Side-chain replacements in a nanobody designed against a Eubacteriales acylphosphatase

The starting design is a 123-residue nanobody (VHH) that sits across the strands of an acylphosphatase from Eubacteriales and reaches an adjoining loop. All structures and binding effects described here are computed, not measured.

Target sequence: MKRYYIIVEGRVQGVGFRYFVQSIAAGYGLTGWVRNLENGMVDMEVQGEDALIHKFMTAVRKGNHFIRVEDYSMKPIALGVDSKFKIKY

Starting design: DVQLVESGGGLVQPGGSLRLSCAASGRTSSIRLMGWFRQAPGKEREFIGAIGWRSGSTYYALSEKGRFTISRDNSKNTLYLQMNSLRPEDTAVYYCAAATFLYYPSGYYGDYWGQGTLVTVSS

In silico complex, binder last:
């Protein structure tokens, strides 16, 4: 069980990215949250099985027709308490 | 492991322009974000703005009024700050900083710092 703080930049706001992230996280049974930042980046905290978190990140970075992740940073953080993966406003 | 050297500071009249440079050397492949800060005498260091080193996306402090432009030349590992319409209150030591993580640029986050270059705006 690991938890990460992740921040991404690119074409990641106004393109359905937070819902895309939430869907992938839910599919892997991961918990945490994802949020738009006022500067156009998106940050998130993701918790679960470490191997599944890395699969999640691979899928997120792949994006889709509208979503383009141009760079990201990821660091381990202390475990938290979440029941699901939420979009945070 | 990363060295940053600022240049281009000097004396300029109000309303004038300056372009600052920051040359990065060493283990520059780890750099994710580069930015500019300044510190006027007796004041806290103030964030000006930053650029995503891999993406080229720019991020400016909310207090920035559109007079400054951040750019880069990756072939020279060099960060630039173009300052226009300079005012006496822009007098400060200007610092280049580099970070190995994409921090939200409204805060003070630098893993590596240059020595600073003095900008004096006075008639």
């Amino acid at each position: 069980m690991k938890r990460y703080y992740i921040i991404v930049e690119g074409r990641v706001q106004g393109v359905g990215f937070r819902y895309f992230v939430q869907s992938i996280a839910a599919g892997y049974g991961l918990t945490g949250w994802v949020r738009n930042l006022e500067n156009g980046m998106v940050d998130m905290e993701v918790q679960g099985e470490d191997a599944l978190i890395h699969k999640f990140m691979t899928a997120v970075r792949k994006g889709n027709h509208f979503i383009r992740v141009e760079d990201y940073s990821m660091k381990p953080i202390a475990l938290g308490v979440d029941s699901k993966f939420k979009i945070k406003y | 492991d990363v060295q940053l050297v600022e240049s281009g500071g000097g004396l300029v009249q109000p309303g004038g322009s300056l372009r600052l440079s920051c040359a990065a050397s060493g283990r520059t492949s780890s750099i994710r974000l580069m930015g500019w800060f300044r510190q006027a005498p007796g004041k806290e260091r103030e964030f000006i703005g930053a650029i995503g080193w891999r993406s080229g996306s720019t991020y400016y402090a909310l207090s920035e009024k559109g007079r400054f432009t951040i750019s880069r030349d990756n072939s020279k590992n060099t960060l630039y700050l173009q300052m226009n319409s300079l005012r006496p209150e822009d007098t400060a030591v200007y610092y280049c900083a580099a970070a190995t993580f994409l921090y939200y640029p409204s805060g003070y986050y630098g893993d590596y710092w240059g020595q600073g270059t003095l900008v004096t705006v006075s008639s």

Residues are numbered sequentially along each chain, not by an antibody scheme. In the binder's CDR1 loop, R32 forms a salt bridge with target D71 and a hydrogen bond to the backbone of target Y72. In CDR2, R54 also pairs with target D71, while S55 and Y59 hydrogen-bond to target E9. In CDR3, F101 and L102 lie against the target's strands, and Y104 rests on the target loop at N39. Each round starts from the best design so far, called the parent sequence, and all replacements are in the binder.

Round 1 tests P105A, at a CDR3 proline with no lasting target contact. Computationally, the binder carrying P105A binds much less favorably than the parent sequence. The alanine only grazes target N39. The contacts do not explain the loss, though the proline's restricted backbone may help hold CDR3 in shape.

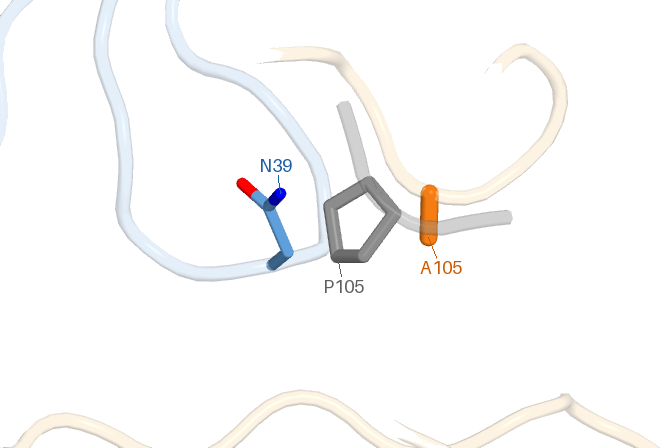
P105A is shown near target N39, with the old side chain gray, the new one orange and the target blue. These views use one predicted model apiece and draw its polar contacts as dashes; the text counts only contacts that most of the models share.

Round 2 makes L33Q in CDR1, where the leucine has no stable contact with the target. For this variant, predicted binding improves, and L33Q enters the parent sequence. The glutamine makes no stable contact either, so any benefit is presumably indirect.

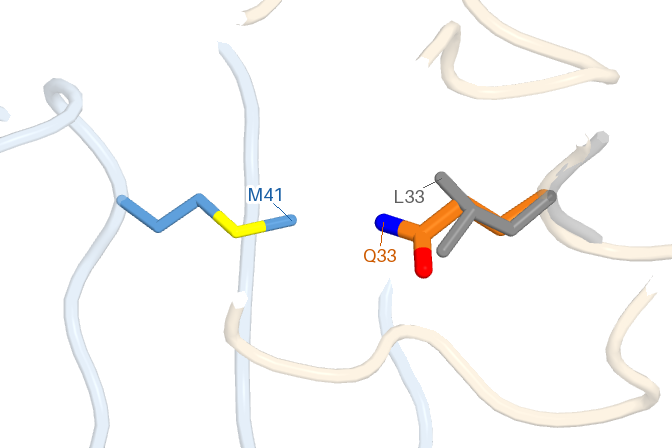
L33Q is shown with target M41.

Round 3 combines R32N and Y104I. The arginine engages target D71 and the Y72 backbone, and the tyrosine now lies against target L37 and N39. Given both replacements, modelled binding drops sharply. The variant cannot be placed reliably on the target, so its contacts are unknown. Losing the salt bridge and losing the aromatic ring may both matter, but this round cannot separate them.

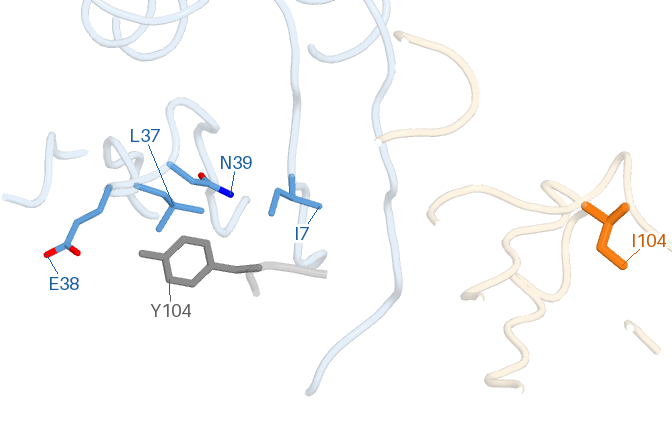
Y104I is shown near target I7, L37, E38 and N39, with the variant laid onto the earlier design's pose.

Round 4 pairs L102T with Y104D in CDR3. The leucine contacts target E9, M41, D71, Y72 and S73, with a hydrogen bond from its backbone to S73, and the tyrosine covers target L37 and N39. With these replacements in the binder, predicted affinity falls. The threonine merely brushes target Y5 and I7, the aspartate finds no steady partner, and the binder shifts. Binder Q33 now meets target M41 and the N39 backbone, and binder F37 meets target E38, but binder S55 loses target E9 and binder Y59 loses target N39. The smaller, more polar side chains probably fail to anchor CDR3, although neither can be blamed alone.

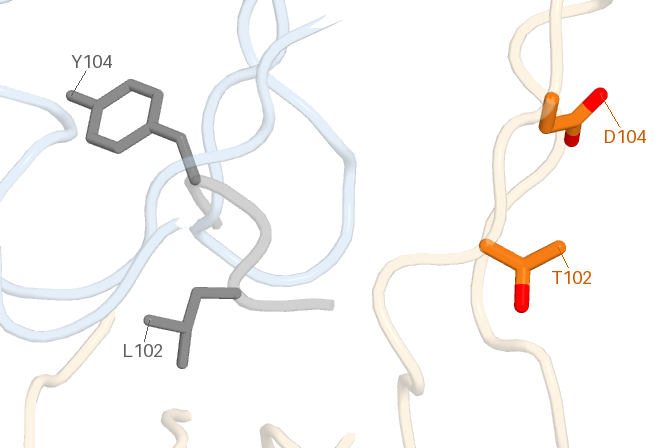
L102T and Y104D are shown with the old binder laid onto the new pose, and no target residue is near enough to draw.

Round 5 applies P105A to the parent sequence carrying Q33, where the proline again lacks a steady contact. The binder carrying it is computed to bind less favorably. The alanine lightly touches target N39, and binder L102 loses contact with target M41. A change three residues away would fit a role for the proline in shaping the loop.

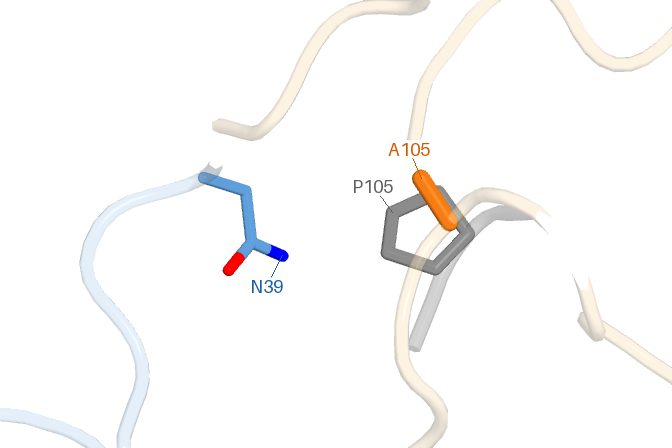
P105A is shown beside target N39.

Round 6 tests Y59F in CDR2. The tyrosine hydrogen-bonds to target E9 and rests against target N39 and M41. For the Y59F variant, binding is predicted to deteriorate greatly. Phenylalanine keeps the packing but lacks the hydroxyl, which points to the hydrogen bond with the target carboxylate as the important loss.

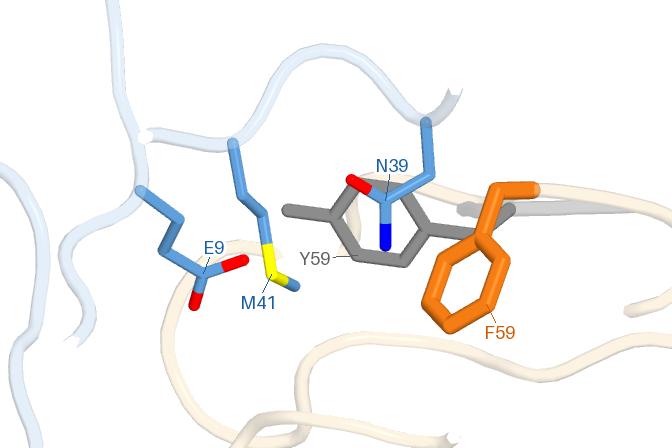
Y59F is shown with target E9, N39 and M41.

Round 7 makes R54K in CDR2, where the arginine of the current parent sequence leans on target D71. Given R54K, computed binding stays about level, and the parent sequence keeps arginine. Lysine also lies against target D71, although binder R32 loses its hydrogen bond to the target Y72 backbone. Either long, positive side chain appears adequate beside this acidic residue.

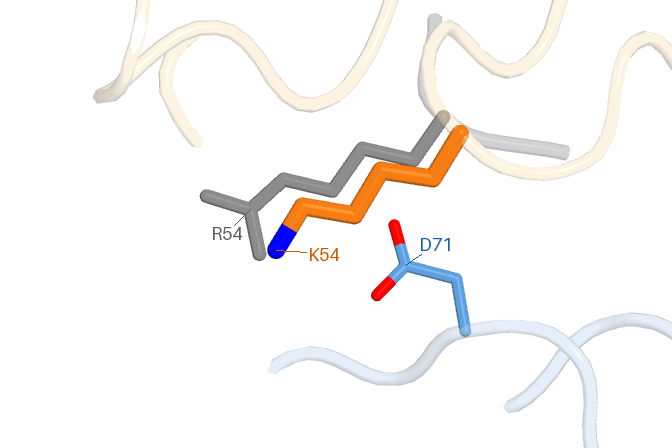
R54K is shown next to target D71.

Round 8 introduces R32T, replacing the CDR1 arginine that bonds to target D71 and the Y72 backbone. With threonine here, predicted affinity falls steeply. The new residue only skims target S73, and binder L102 loses target M41. Threonine is short and uncharged, so the likely cause is its inability to supply the arginine's interactions, particularly the salt bridge.

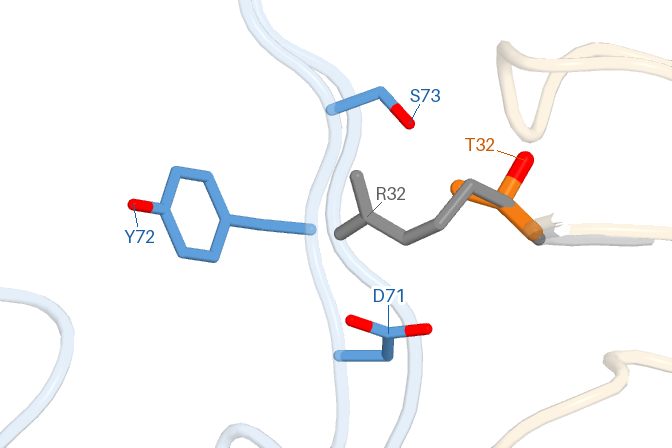
R32T is shown with target D71, Y72 and S73.

Round 9 tests Y104N, at the tyrosine lying on target L37 and N39. Computationally, this binder compares unfavorably with the parent sequence. Asparagine keeps contact with target L37 but not N39, and binder L102 again parts from target M41. The small amide probably cannot span the surface that the ring covers.

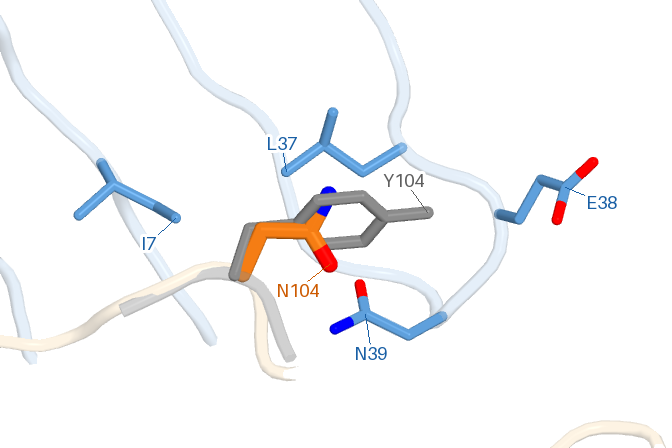
Y104N is shown among target I7, L37, E38 and N39.

Round 10 makes Y104L, putting an aliphatic side chain in place of the same ring over target L37 and N39. For this variant, modelled binding deteriorates severely. Leucine leaves both partners and contacts target Y5 instead. Hydrophobicity alone therefore seems insufficient, and the tyrosine's reach, flat shape or hydroxyl may be what suits this site.

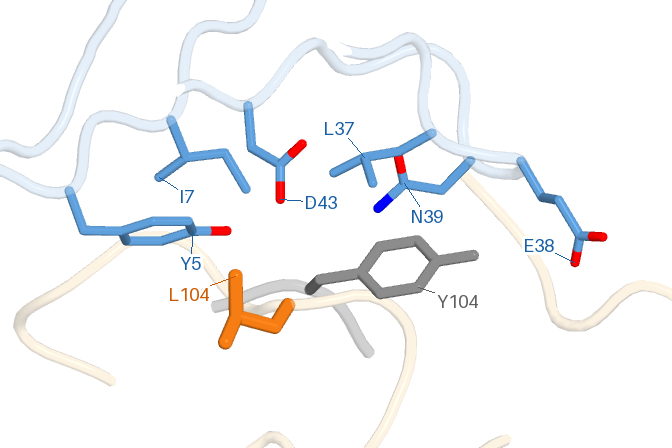
Y104L is shown with target Y5, I7, L37, E38, N39 and D43.

Round 11 combines R54K with F101W. The arginine touches target D71, while the CDR3 phenylalanine spreads over target Y5, I7, S73, M74 and K75. Given this pair, predicted binding drops substantially. Lysine packs against target D71 and forms a salt bridge with it. Tryptophan retains target S73, M74 and K75 but loses Y5 and I7, and binder L102 loses target M41. Because R54K alone is about neutral, F101W is the likelier cause, perhaps because its larger ring fits poorly across the strands.

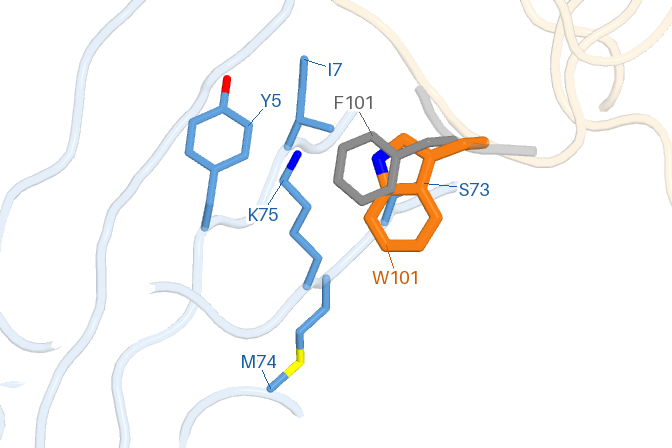
F101W is shown with target Y5, I7, S73, M74 and K75.

Round 12 introduces S57R in CDR2, where the serine makes only glancing contact with target E9 and E70. With S57R in the binder, predicted affinity rises, and the replacement joins L33Q in the parent sequence. Arginine lies against target G10 and E70, hydrogen-bonding to the backbone of the former and forming a salt bridge with the latter. Its length and charge probably let it engage groups that serine can scarcely reach.

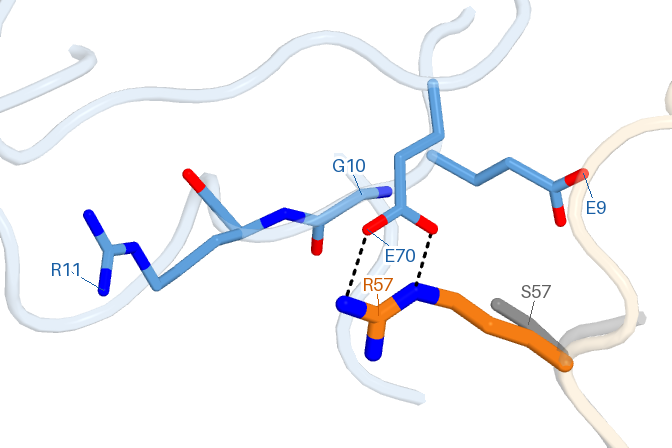
S57R is shown with target E9, G10, R11 and E70.

Round 13 tests L102M. In this parent sequence, the leucine sits against target E9, D71, Y72 and S73, with its backbone bonded to S73. The binder carrying L102M is computed to bind less favorably. Methionine preserves all these interactions and adds target I7, so the contacts do not account for the result. One possibility is the cost of ordering a more flexible side chain.

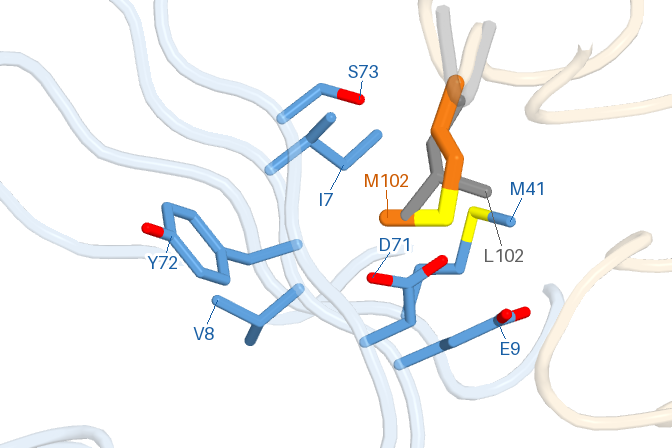
L102M is shown amid target I7, V8, E9, M41, D71, Y72 and S73.

Round 14 pairs R32K with Y109K. The arginine holds target D71 and the Y72 backbone, whereas the CDR3 tyrosine has no persistent target contact. For this variant, binding is expected to improve, and both replacements pass into the parent sequence. Binder K32 keeps the salt bridge and the hydrogen bond, consistent with a need for a long, positive side chain here, while binder K109 gains no steady partner. The contacts leave the gain unexplained, and neither replacement can be credited separately.

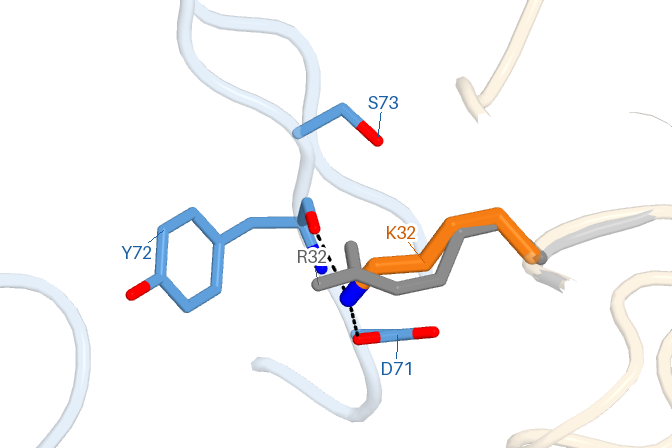
R32K is shown beside target D71, Y72 and S73.

Round 15 makes L102F, at the leucine seated on target E9, D71, Y72 and S73. Given L102F, modelled binding drops. Phenylalanine keeps these contacts and the backbone hydrogen bond, and adds target I7 and M41. However, binder F101 loses target I7, and binder S106 loses a hydrogen bond to target N39. The ring may disturb its neighbors, and the threonine and methionine variants likewise suggest that leucine's particular size and shape suit this position.

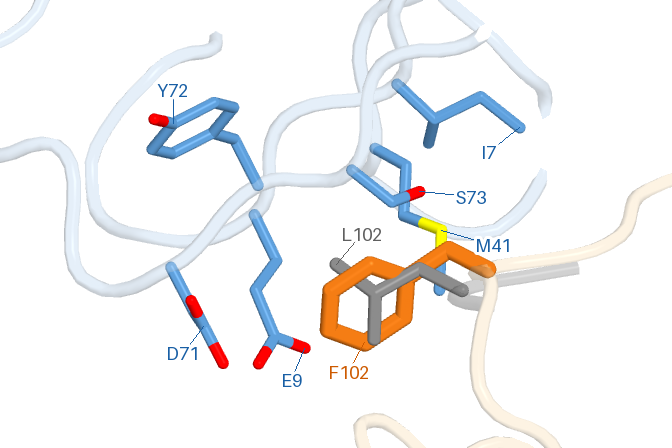
L102F is shown with target I7, E9, M41, D71, Y72 and S73.

Round 16 applies Y59F to the updated parent sequence, whose tyrosine still bonds to target E9 and contacts target N39 and M41. With phenylalanine in its place, predicted affinity falls. As in round 6, the packing survives and the hydrogen bond disappears, supporting a role for the hydroxyl in both backgrounds.

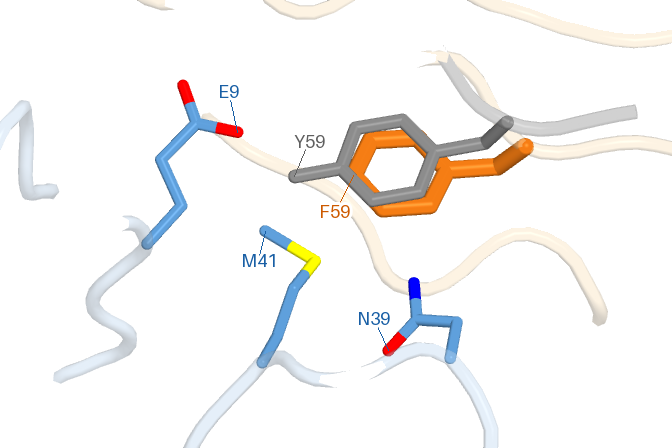
Y59F is shown near target E9, N39 and M41.

The best design overall comes from round 14 and carries R32K, L33Q, S57R and Y109K. It is predicted to bind far better than the starting design, and its interface is modelled with confidence.

Final design: DVQLVESGGGLVQPGGSLRLSCAASGRTSSIKQMGWFRQAPGKEREFIGAIGWRSGRTYYALSEKGRFTISRDNSKNTLYLQMNSLRPEDTAVYYCAAATFLYYPSGYKGDYWGQGTLVTVSS

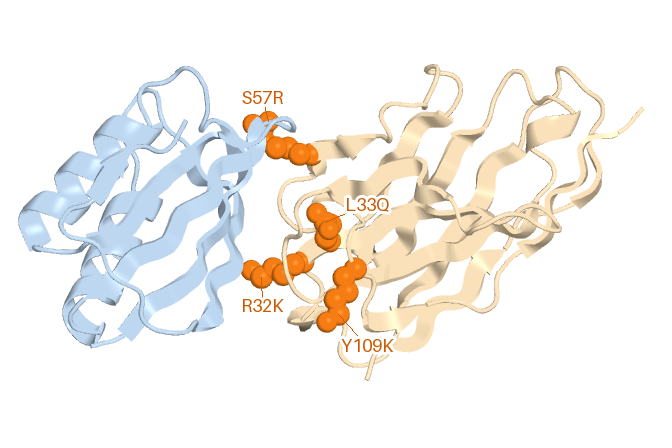
The final complex is shown with the target pale blue, the binder pale orange and the side chains that differ from the start as orange spheres.

Against this target, the predictions favor long, positive side chains facing the acidic strand residues. Binder K32 and R54 pair with target D71, and binder R57 pairs with target E70 despite lying near the like charge of target R68. Lysine or arginine can serve at binder positions 32 and 54. Hydroxyl groups complete the polar network, with binder S55 and Y59 bonding to target E9 and binder S106 to target N39, although only Y59 is tested directly. Away from direct contact, the predictions favor binder Q33 and P105, while K109 is supported only together with K32.

For packing, the predictions favor a closely fitted CDR3: phenylalanine at 101 across the strands, leucine at 102 beside it, and tyrosine at 104 over target L37 and N39. They disfavor a short, neutral residue at binder position 32, loss of the hydroxyl at 59, smaller nonaromatic residues at 104 and alanine at 105. They also disfavor bulkier or more flexible side chains at 102, even when these touch more of the target, and probably a larger ring at 101.